The surface this antibody Fv covers on its target, a YdhG-like domain-containing protein from Paracoccaceae, is a patch of beta strands and neighbouring loops, with aromatic side chains scattered among charged and polar ones.

Target sequence: MRDAFMTFAHAEYPGGLTTRATSKGFIAHDLRIEKGDTWYFSAVLNQEWVLFYFRKPAFRDKLLDGKALRAAFPQARVTPKQELALRVTDGAMARAVIAQIRAPQDTAR

Starting binder: VH: QVQLVQSGAEVKKPGASVKVSCKAFGYTENLLGAHWVRQAPGQGLEWVGWIHPNFGDTNYAQKFQGRVTMTRDTSISTAYMELSRLRSDDTAVYYCARAIEDQRSSAIWGQGTMVTVSS VL: DIQMTQSPSSVSASVGDRVTIACRASESIKDLLNWYQQRPGKAPQLLIYAADVLESGVPSRFSGSGSGTDFTLTINSLQPEDFATYYCQQVDSSPLTFGGGTKLEIK

Predicted structure:
């Protein structure tokens, strides 16, 4: 799982997405994947896995195809805030998750 | 279900130290950081600090730097907070709370430990 | 440090009333705000996390709203068991500061 976290941390994300590591919030060891003020994803480090969190803005702004994502990762869980969470155990799985992420779509025509 | 059980009340003299424990029972694999919060009699809640029980790194509020040490024993799912050089204004109930990984800021709280510092 | 300003500091209300409690952060904390209920002599209990998500087992008369800096806890149709002190807490950045509390008293 350390390999998974480092894979998320060092990846190049499309469309100007950037990563910000935080150890000061309520959930420590959180890698936030953002563009501007919009927080799209988190990679939360745990002992045996990384919890990868797909936030609502990612679906709204079409960084993900929810149907394709659930087909690729049927084990992903719906959270109480109506988002998706996936336990990621190795670097290959982390790369497969990153491959699902598209650039945020410019909603201006 | 998860339950947090804290150690019993303590009475201490000024200058002494106290160590409070917080043991998790039940399904603990989705628990993350252990936070410590205190409440002096008749007062509000005050964050003391945090430890990650799996990795051991810590973050303390500035007013407690140098006096507080947070540790853990992962083999018994227990977090500890030790406060040294106690003063009468450290008299408070000390709570532990554990973050839940897939509910972002949701937490489970312990029952509290009263620490009384008097001469 | 992020300051949390909670208002009012106390409120007197009757059973059945609608009560609104405000919490303001000194800078944006996104939706990373918790609300707690504390009955006398008891530990705080989480009511709402992530600004608007009810904790399991919390009655639907409780609701939370807001994002950024301005947040609200609302209790619809106040019940006798709701007389307690309520705290907000920002959970975006350490130190994870609390509001000063709102004591809800029976009129």

The structures and outcomes here are a model's predictions, plausible but not checked by experiment. Binder residues are marked HC (heavy chain) or LC (light chain), and unmarked residues are the target's. Numbering runs sequentially along each chain, following no antibody scheme.

## Design 1: LC D52Q

The starting binder is our first working design. Its LC Asp52, in CDR-L2, forms a salt bridge with Lys81. The prediction for LC D52Q is that it makes binding worse. The model cannot place this variant reliably, but a neutral amide is probably a poorer partner for lysine.

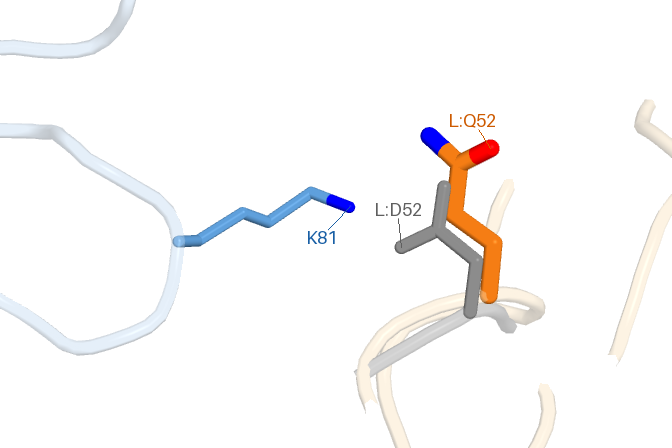
LC D52Q overlaid on the earlier pose, with the old side chain gray, the new one orange and the target's Lys81 blue. Each close-up shows one of several predicted models, with close polar atoms joined by dashes; the text goes by what most predictions agree on, which may be fewer bonds.

## Design 2: HC D102L

HC Asp102, in CDR-H3, pairs with Arg77. Compared with the working design, the binder carrying HC D102L shows a large loss of predicted affinity. No dependable pose emerges, though leucine would presumably leave the arginine without its countercharge.

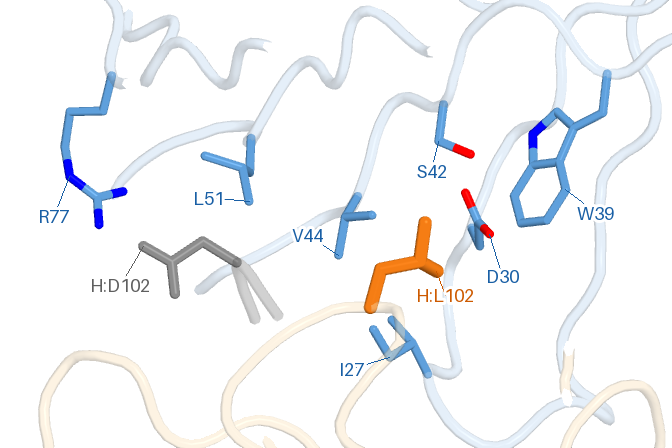
HC D102L overlaid on the earlier pose, with Ile27, Trp39, Leu51 and Arg77.

## Design 3: HC A99V

HC Ala99, at the base of CDR-H3, rests against Phe26. The HC A99V variant is predicted to bind about as well. Valine keeps that contact and reaches Ile27, so the extra bulk seems to fit here without adding much. Alanine stays.

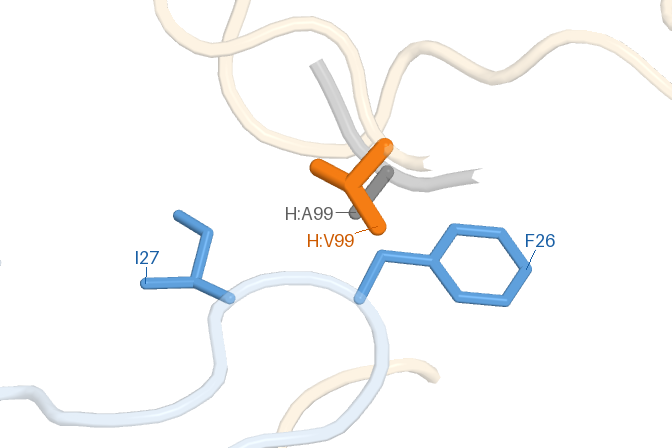
HC A99V beside Phe26 and Ile27.

## Design 4: LC S94E

LC Ser94, in CDR-L3, lies against Lys24 and hydrogen-bonds to that residue's backbone through both its own backbone and its hydroxyl. Here LC S94E lowers modelled binding. The new pose is uncertain, but glutamate cannot donate the hydroxyl's hydrogen bond, which may explain the loss.

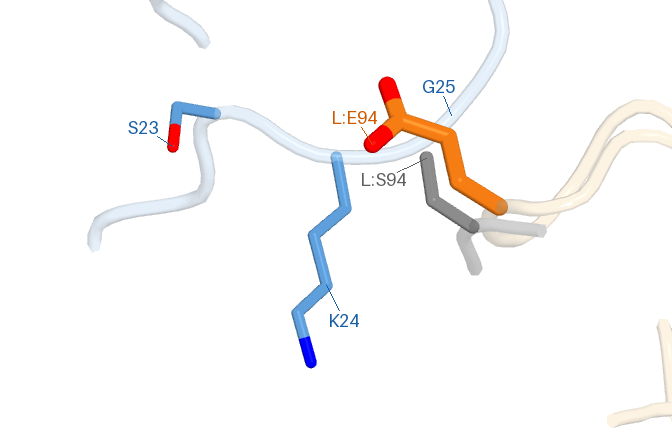
LC S94E with Ser23, Lys24 and Gly25.

## Design 5: HC D102T

We return to HC Asp102 and its salt bridge with Arg77. If we introduce HC D102T, we can expect looser binding. Threonine only grazes Leu51, Tyr53 and Thr79. It costs less than leucine, but both results suggest that this spot needs the negative charge.

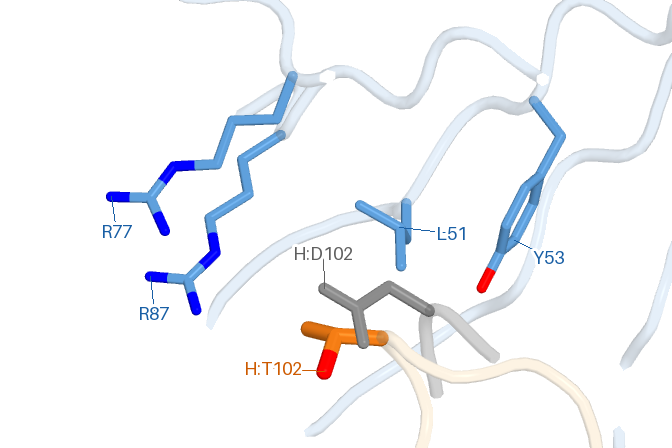
HC D102T among Leu51, Tyr53, Arg77 and Arg87.

## Design 6: HC H52F

HC His52, in CDR-H2, sits against His29. HC H52F likely makes the binder much looser than the working design, according to the model. No trustworthy pose shows why, though phenylalanine may be too large or too nonpolar for the space.

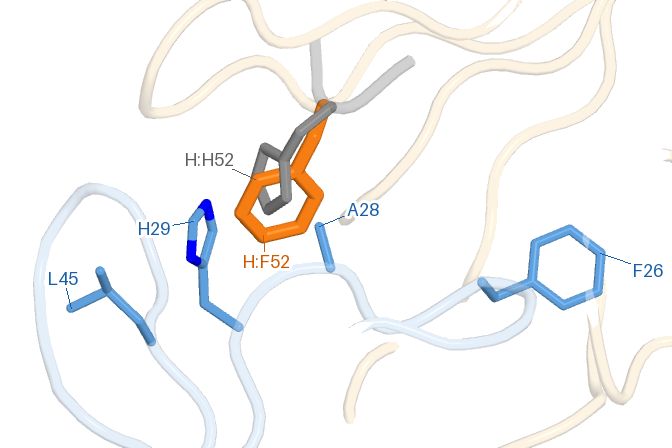
HC H52F near Ala28, His29 and Leu45.

## Design 7: HC R104Y

HC Arg104, in CDR-H3, leans on Tyr53 and pairs with Glu83, but lies near the similarly charged Arg55. For HC R104Y, the computed verdict is that binding is about the same.

Tyrosine contacts Ile27, Trp39 and Tyr53, and hydrogen-bonds to Asp30 and, through its backbone, to Tyr53. LC Asp31 also gains a salt bridge with Arg55. These gains may only offset the lost pairing with Glu83, and arginine stays.

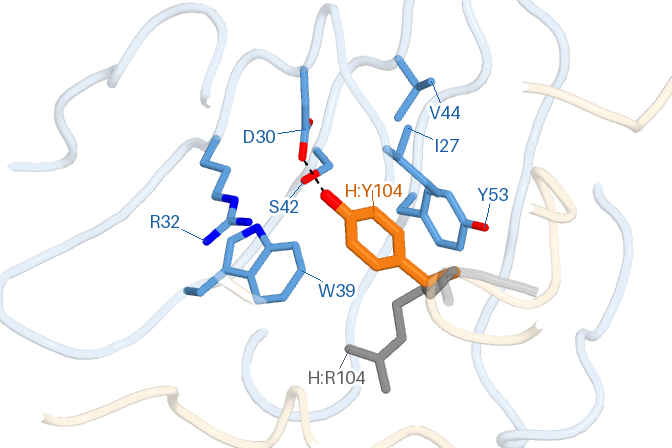
HC R104Y with Ile27, Asp30, Trp39 and Tyr53.

## Design 8: HC E101D and LC K30H

HC Glu101, in CDR-H3, hydrogen-bonds to Asn46 and Trp49, touches Trp49 and Leu51, and pairs with Arg87. LC Lys30, in CDR-L1, sits near another positive charge, Arg32. Against the working design, the binder carrying HC E101D and LC K30H shows a gain in predicted affinity, and both mutations are kept.

HC Asp101 retains both hydrogen bonds and the Leu51 contact but gives up Arg87, while LC His30 settles against Trp39. Elsewhere, LC Asp31 pairs with Arg55 and LC Val53 meets Pro80. Less repulsion near Arg32 could help, but neither mutation is tested alone.

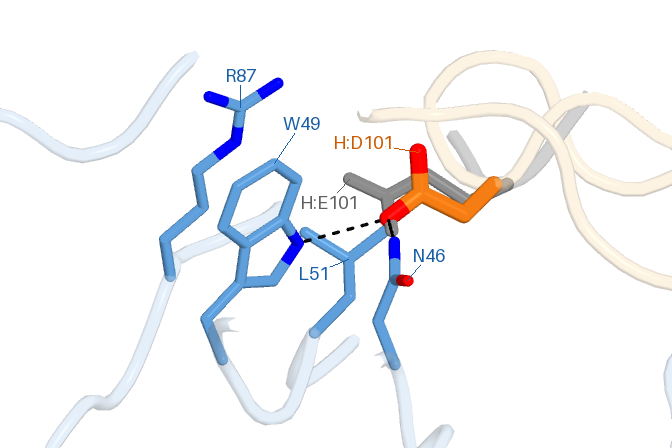
HC E101D with Asn46, Trp49, Leu51 and Arg87.

## Design 9: HC H52L and HC Q103D

In the new working design, HC His52 just brushes Ala28 and Leu45, and HC Gln103 in CDR-H3 makes no lasting target contact. The variant with HC H52L and HC Q103D is predicted to bind far worse. Its pose is unresolved, and those sparse contacts don't explain the drop. Design 6 casts suspicion on losing the histidine, but either mutation could be responsible.

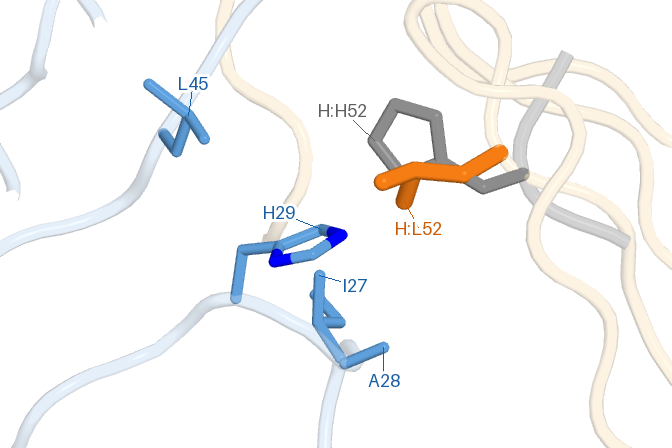
HC H52L near Ala28, His29 and Leu45.

## Design 10: HC R104F and LC H30E

HC Arg104 now pairs with Asp30 and lies against Trp39 and Tyr53, close to Arg32 and Arg55. LC His30 also touches Trp39. Here HC R104F and LC H30E together sharply lower computed binding. The model finds no convincing arrangement. Phenylalanine offers neither arginine's charge nor tyrosine's hydroxyl, which might account for part of the loss.

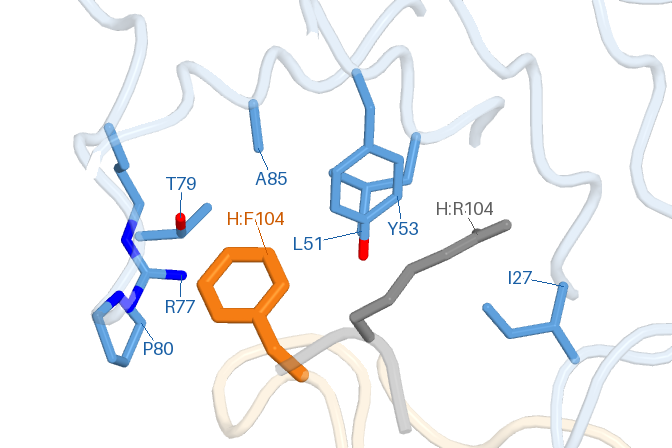
HC R104F with Leu51, Tyr53, Arg77 and Pro80.

## Design 11: HC N30D and LC Y49R

HC Asn30, in CDR-H1, skims Asn46 and Arg87, while the framework residue LC Tyr49 only just reaches Pro80. If we introduce HC N30D and LC Y49R, the model gives looser binding.

HC Asp30 gains a salt bridge with Arg87, LC Arg49 still only grazes Pro80, and LC Asp31 loses its bridge with Arg55. Added positive charge near this basic surface may be unwelcome, though the two effects can't be separated.

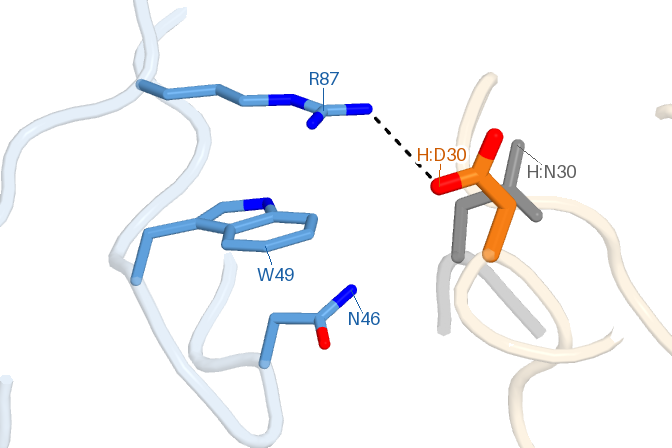
HC N30D with Asn46, Trp49 and Arg87.

## Design 12: LC H30E

This time LC His30, which rests on Trp39, changes alone. LC H30E is expected to make the binder looser than the working design. Glutamate still touches Trp39, but LC Val53 loses Pro80. A ring may simply suit the tryptophan better. The drop is smaller than in design 10, suggesting that HC R104F added to that one.

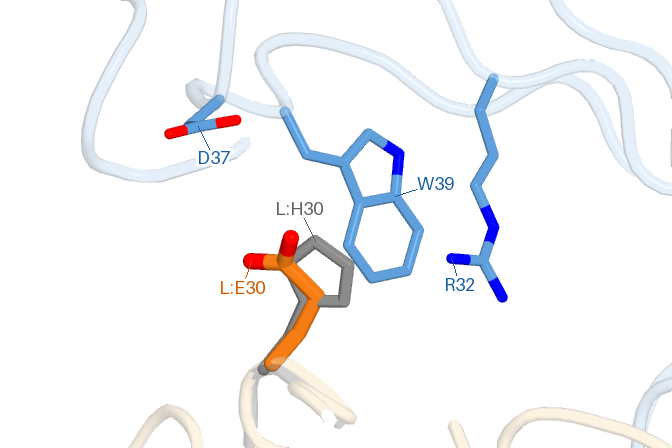
LC H30E near Arg32, Asp37 and Trp39.

## Design 13: HC H35M

HC His35, in CDR-H1, presses against Phe26 and hydrogen-bonds to its backbone. The prediction for HC H35M is better binding, and it joins the working design. Methionine keeps the packing without the hydrogen bond, so a flexible, nonpolar side chain probably fits the aromatic ring more comfortably.

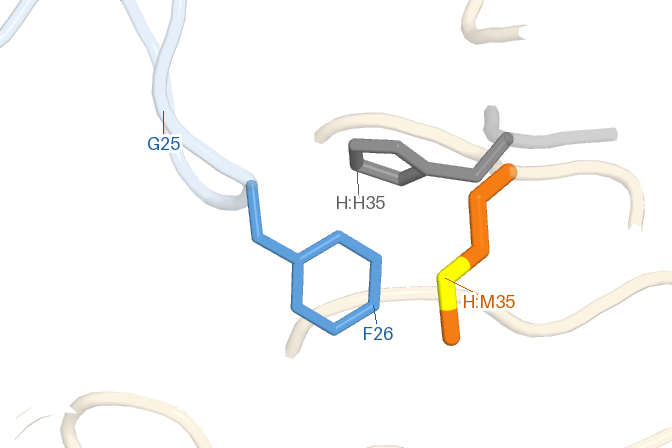
HC H35M beside Gly25 and Phe26.

## Design 14: HC G33N

Nearby in CDR-H1, HC Gly33 makes only glancing contact with Phe26 and Ile27. Compared with the working design, the binder carrying HC G33N gains predicted affinity, so this mutation is carried forward too.

Asparagine lies against Phe26 and hydrogen-bonds to the backbone of Ala28. That apparently outweighs losing the hydrogen bonds from HC Trp50 to Phe26 and from HC Arg104 to Tyr53, along with the packing of LC Ser94 against Lys24.

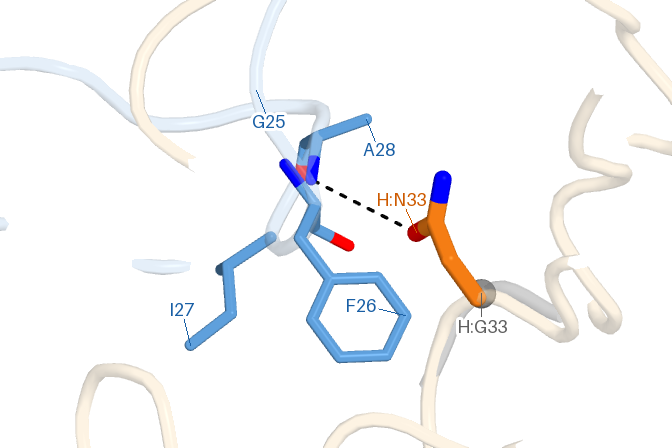
HC G33N with Phe26, Ile27 and Ala28.

## Design 15: HC A99V

HC Ala99 still rests against Phe26, now with different neighbours. This time the HC A99V variant is predicted to bind far worse.

Valine again reaches Phe26 and Ile27, and contacts appear elsewhere, including HC Trp50 with Lys24, but HC Asn33 no longer lies against Phe26. The space that accommodated valine in design 3 has probably been filled, a reminder that a mutation's effect depends on its surroundings.

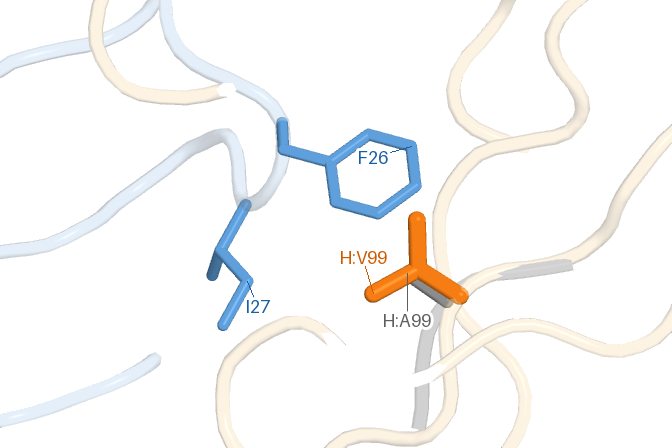
HC A99V with Phe26 and Ile27.

## Design 16: HC R104D

In the working design, HC Arg104 touches Tyr53 and Lys81 and pairs with Glu83, close to the positive charges of Arg55 and Lys81. Here HC R104D greatly lowers predicted binding. Aspartate holds no stable contact with the target. It is probably too short to replace the packing, and Glu83 may repel it.

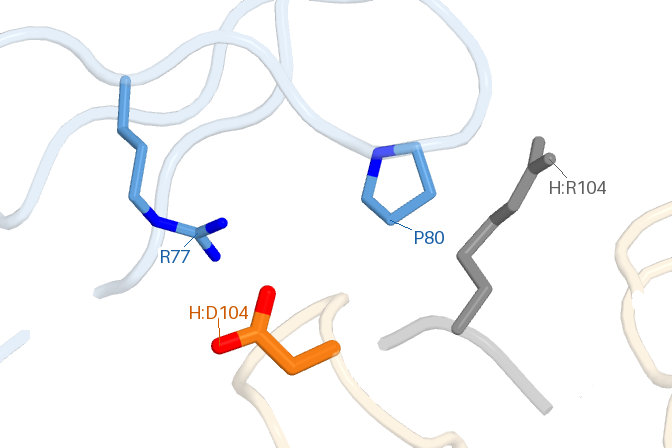
HC R104D with Arg77 and Pro80, the earlier binder overlaid on the new pose.

## What the target wants

The best design carries HC G33N, HC H35M, HC E101D and LC K30H. Its interface is modelled with confidence, and it is predicted to bind far better than the starting binder.

Final binder: VH: QVQLVQSGAEVKKPGASVKVSCKAFGYTENLLNAMWVRQAPGQGLEWVGWIHPNFGDTNYAQKFQGRVTMTRDTSISTAYMELSRLRSDDTAVYYCARAIDDQRSSAIWGQGTMVTVSS VL: DIQMTQSPSSVSASVGDRVTIACRASESIHDLLNWYQQRPGKAPQLLIYAADVLESGVPSRFSGSGSGTDFTLTINSLQPEDFATYYCQQVDSSPLTFGGGTKLEIK

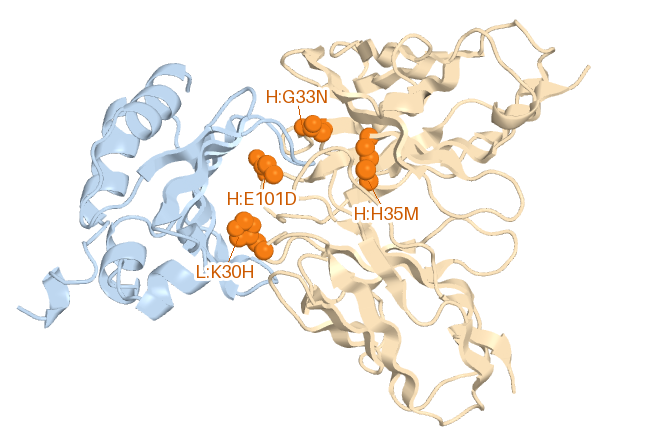
The final complex, with the target pale blue, the binder pale orange and the mutated side chains as orange spheres.

The predictions favor a snug pocket around Phe26, lined by HC Met35, HC Ala99, HC Ala107, LC Val91 and LC Leu96. Small polar side chains, HC Asn33 and LC Ser94, hydrogen-bond to the backbone of the same target loop.

They also favor acids facing particular basic residues, notably HC Asp102 at Arg77 and LC Asp52 at Lys81. HC Asp101, bonded to Asn46 and Trp49, and LC His30, against Trp39, are favored as a pair. HC position 104 seems to need a large side chain with a polar tip, such as arginine or tyrosine, and HC position 52 does best with histidine among the residues tried.

The changes to avoid, by these predictions, are neutralizing those salt bridges, placing acids at LC 30, LC 94 or HC 104, and enlarging HC Ala99 once the Phe26 pocket is filled.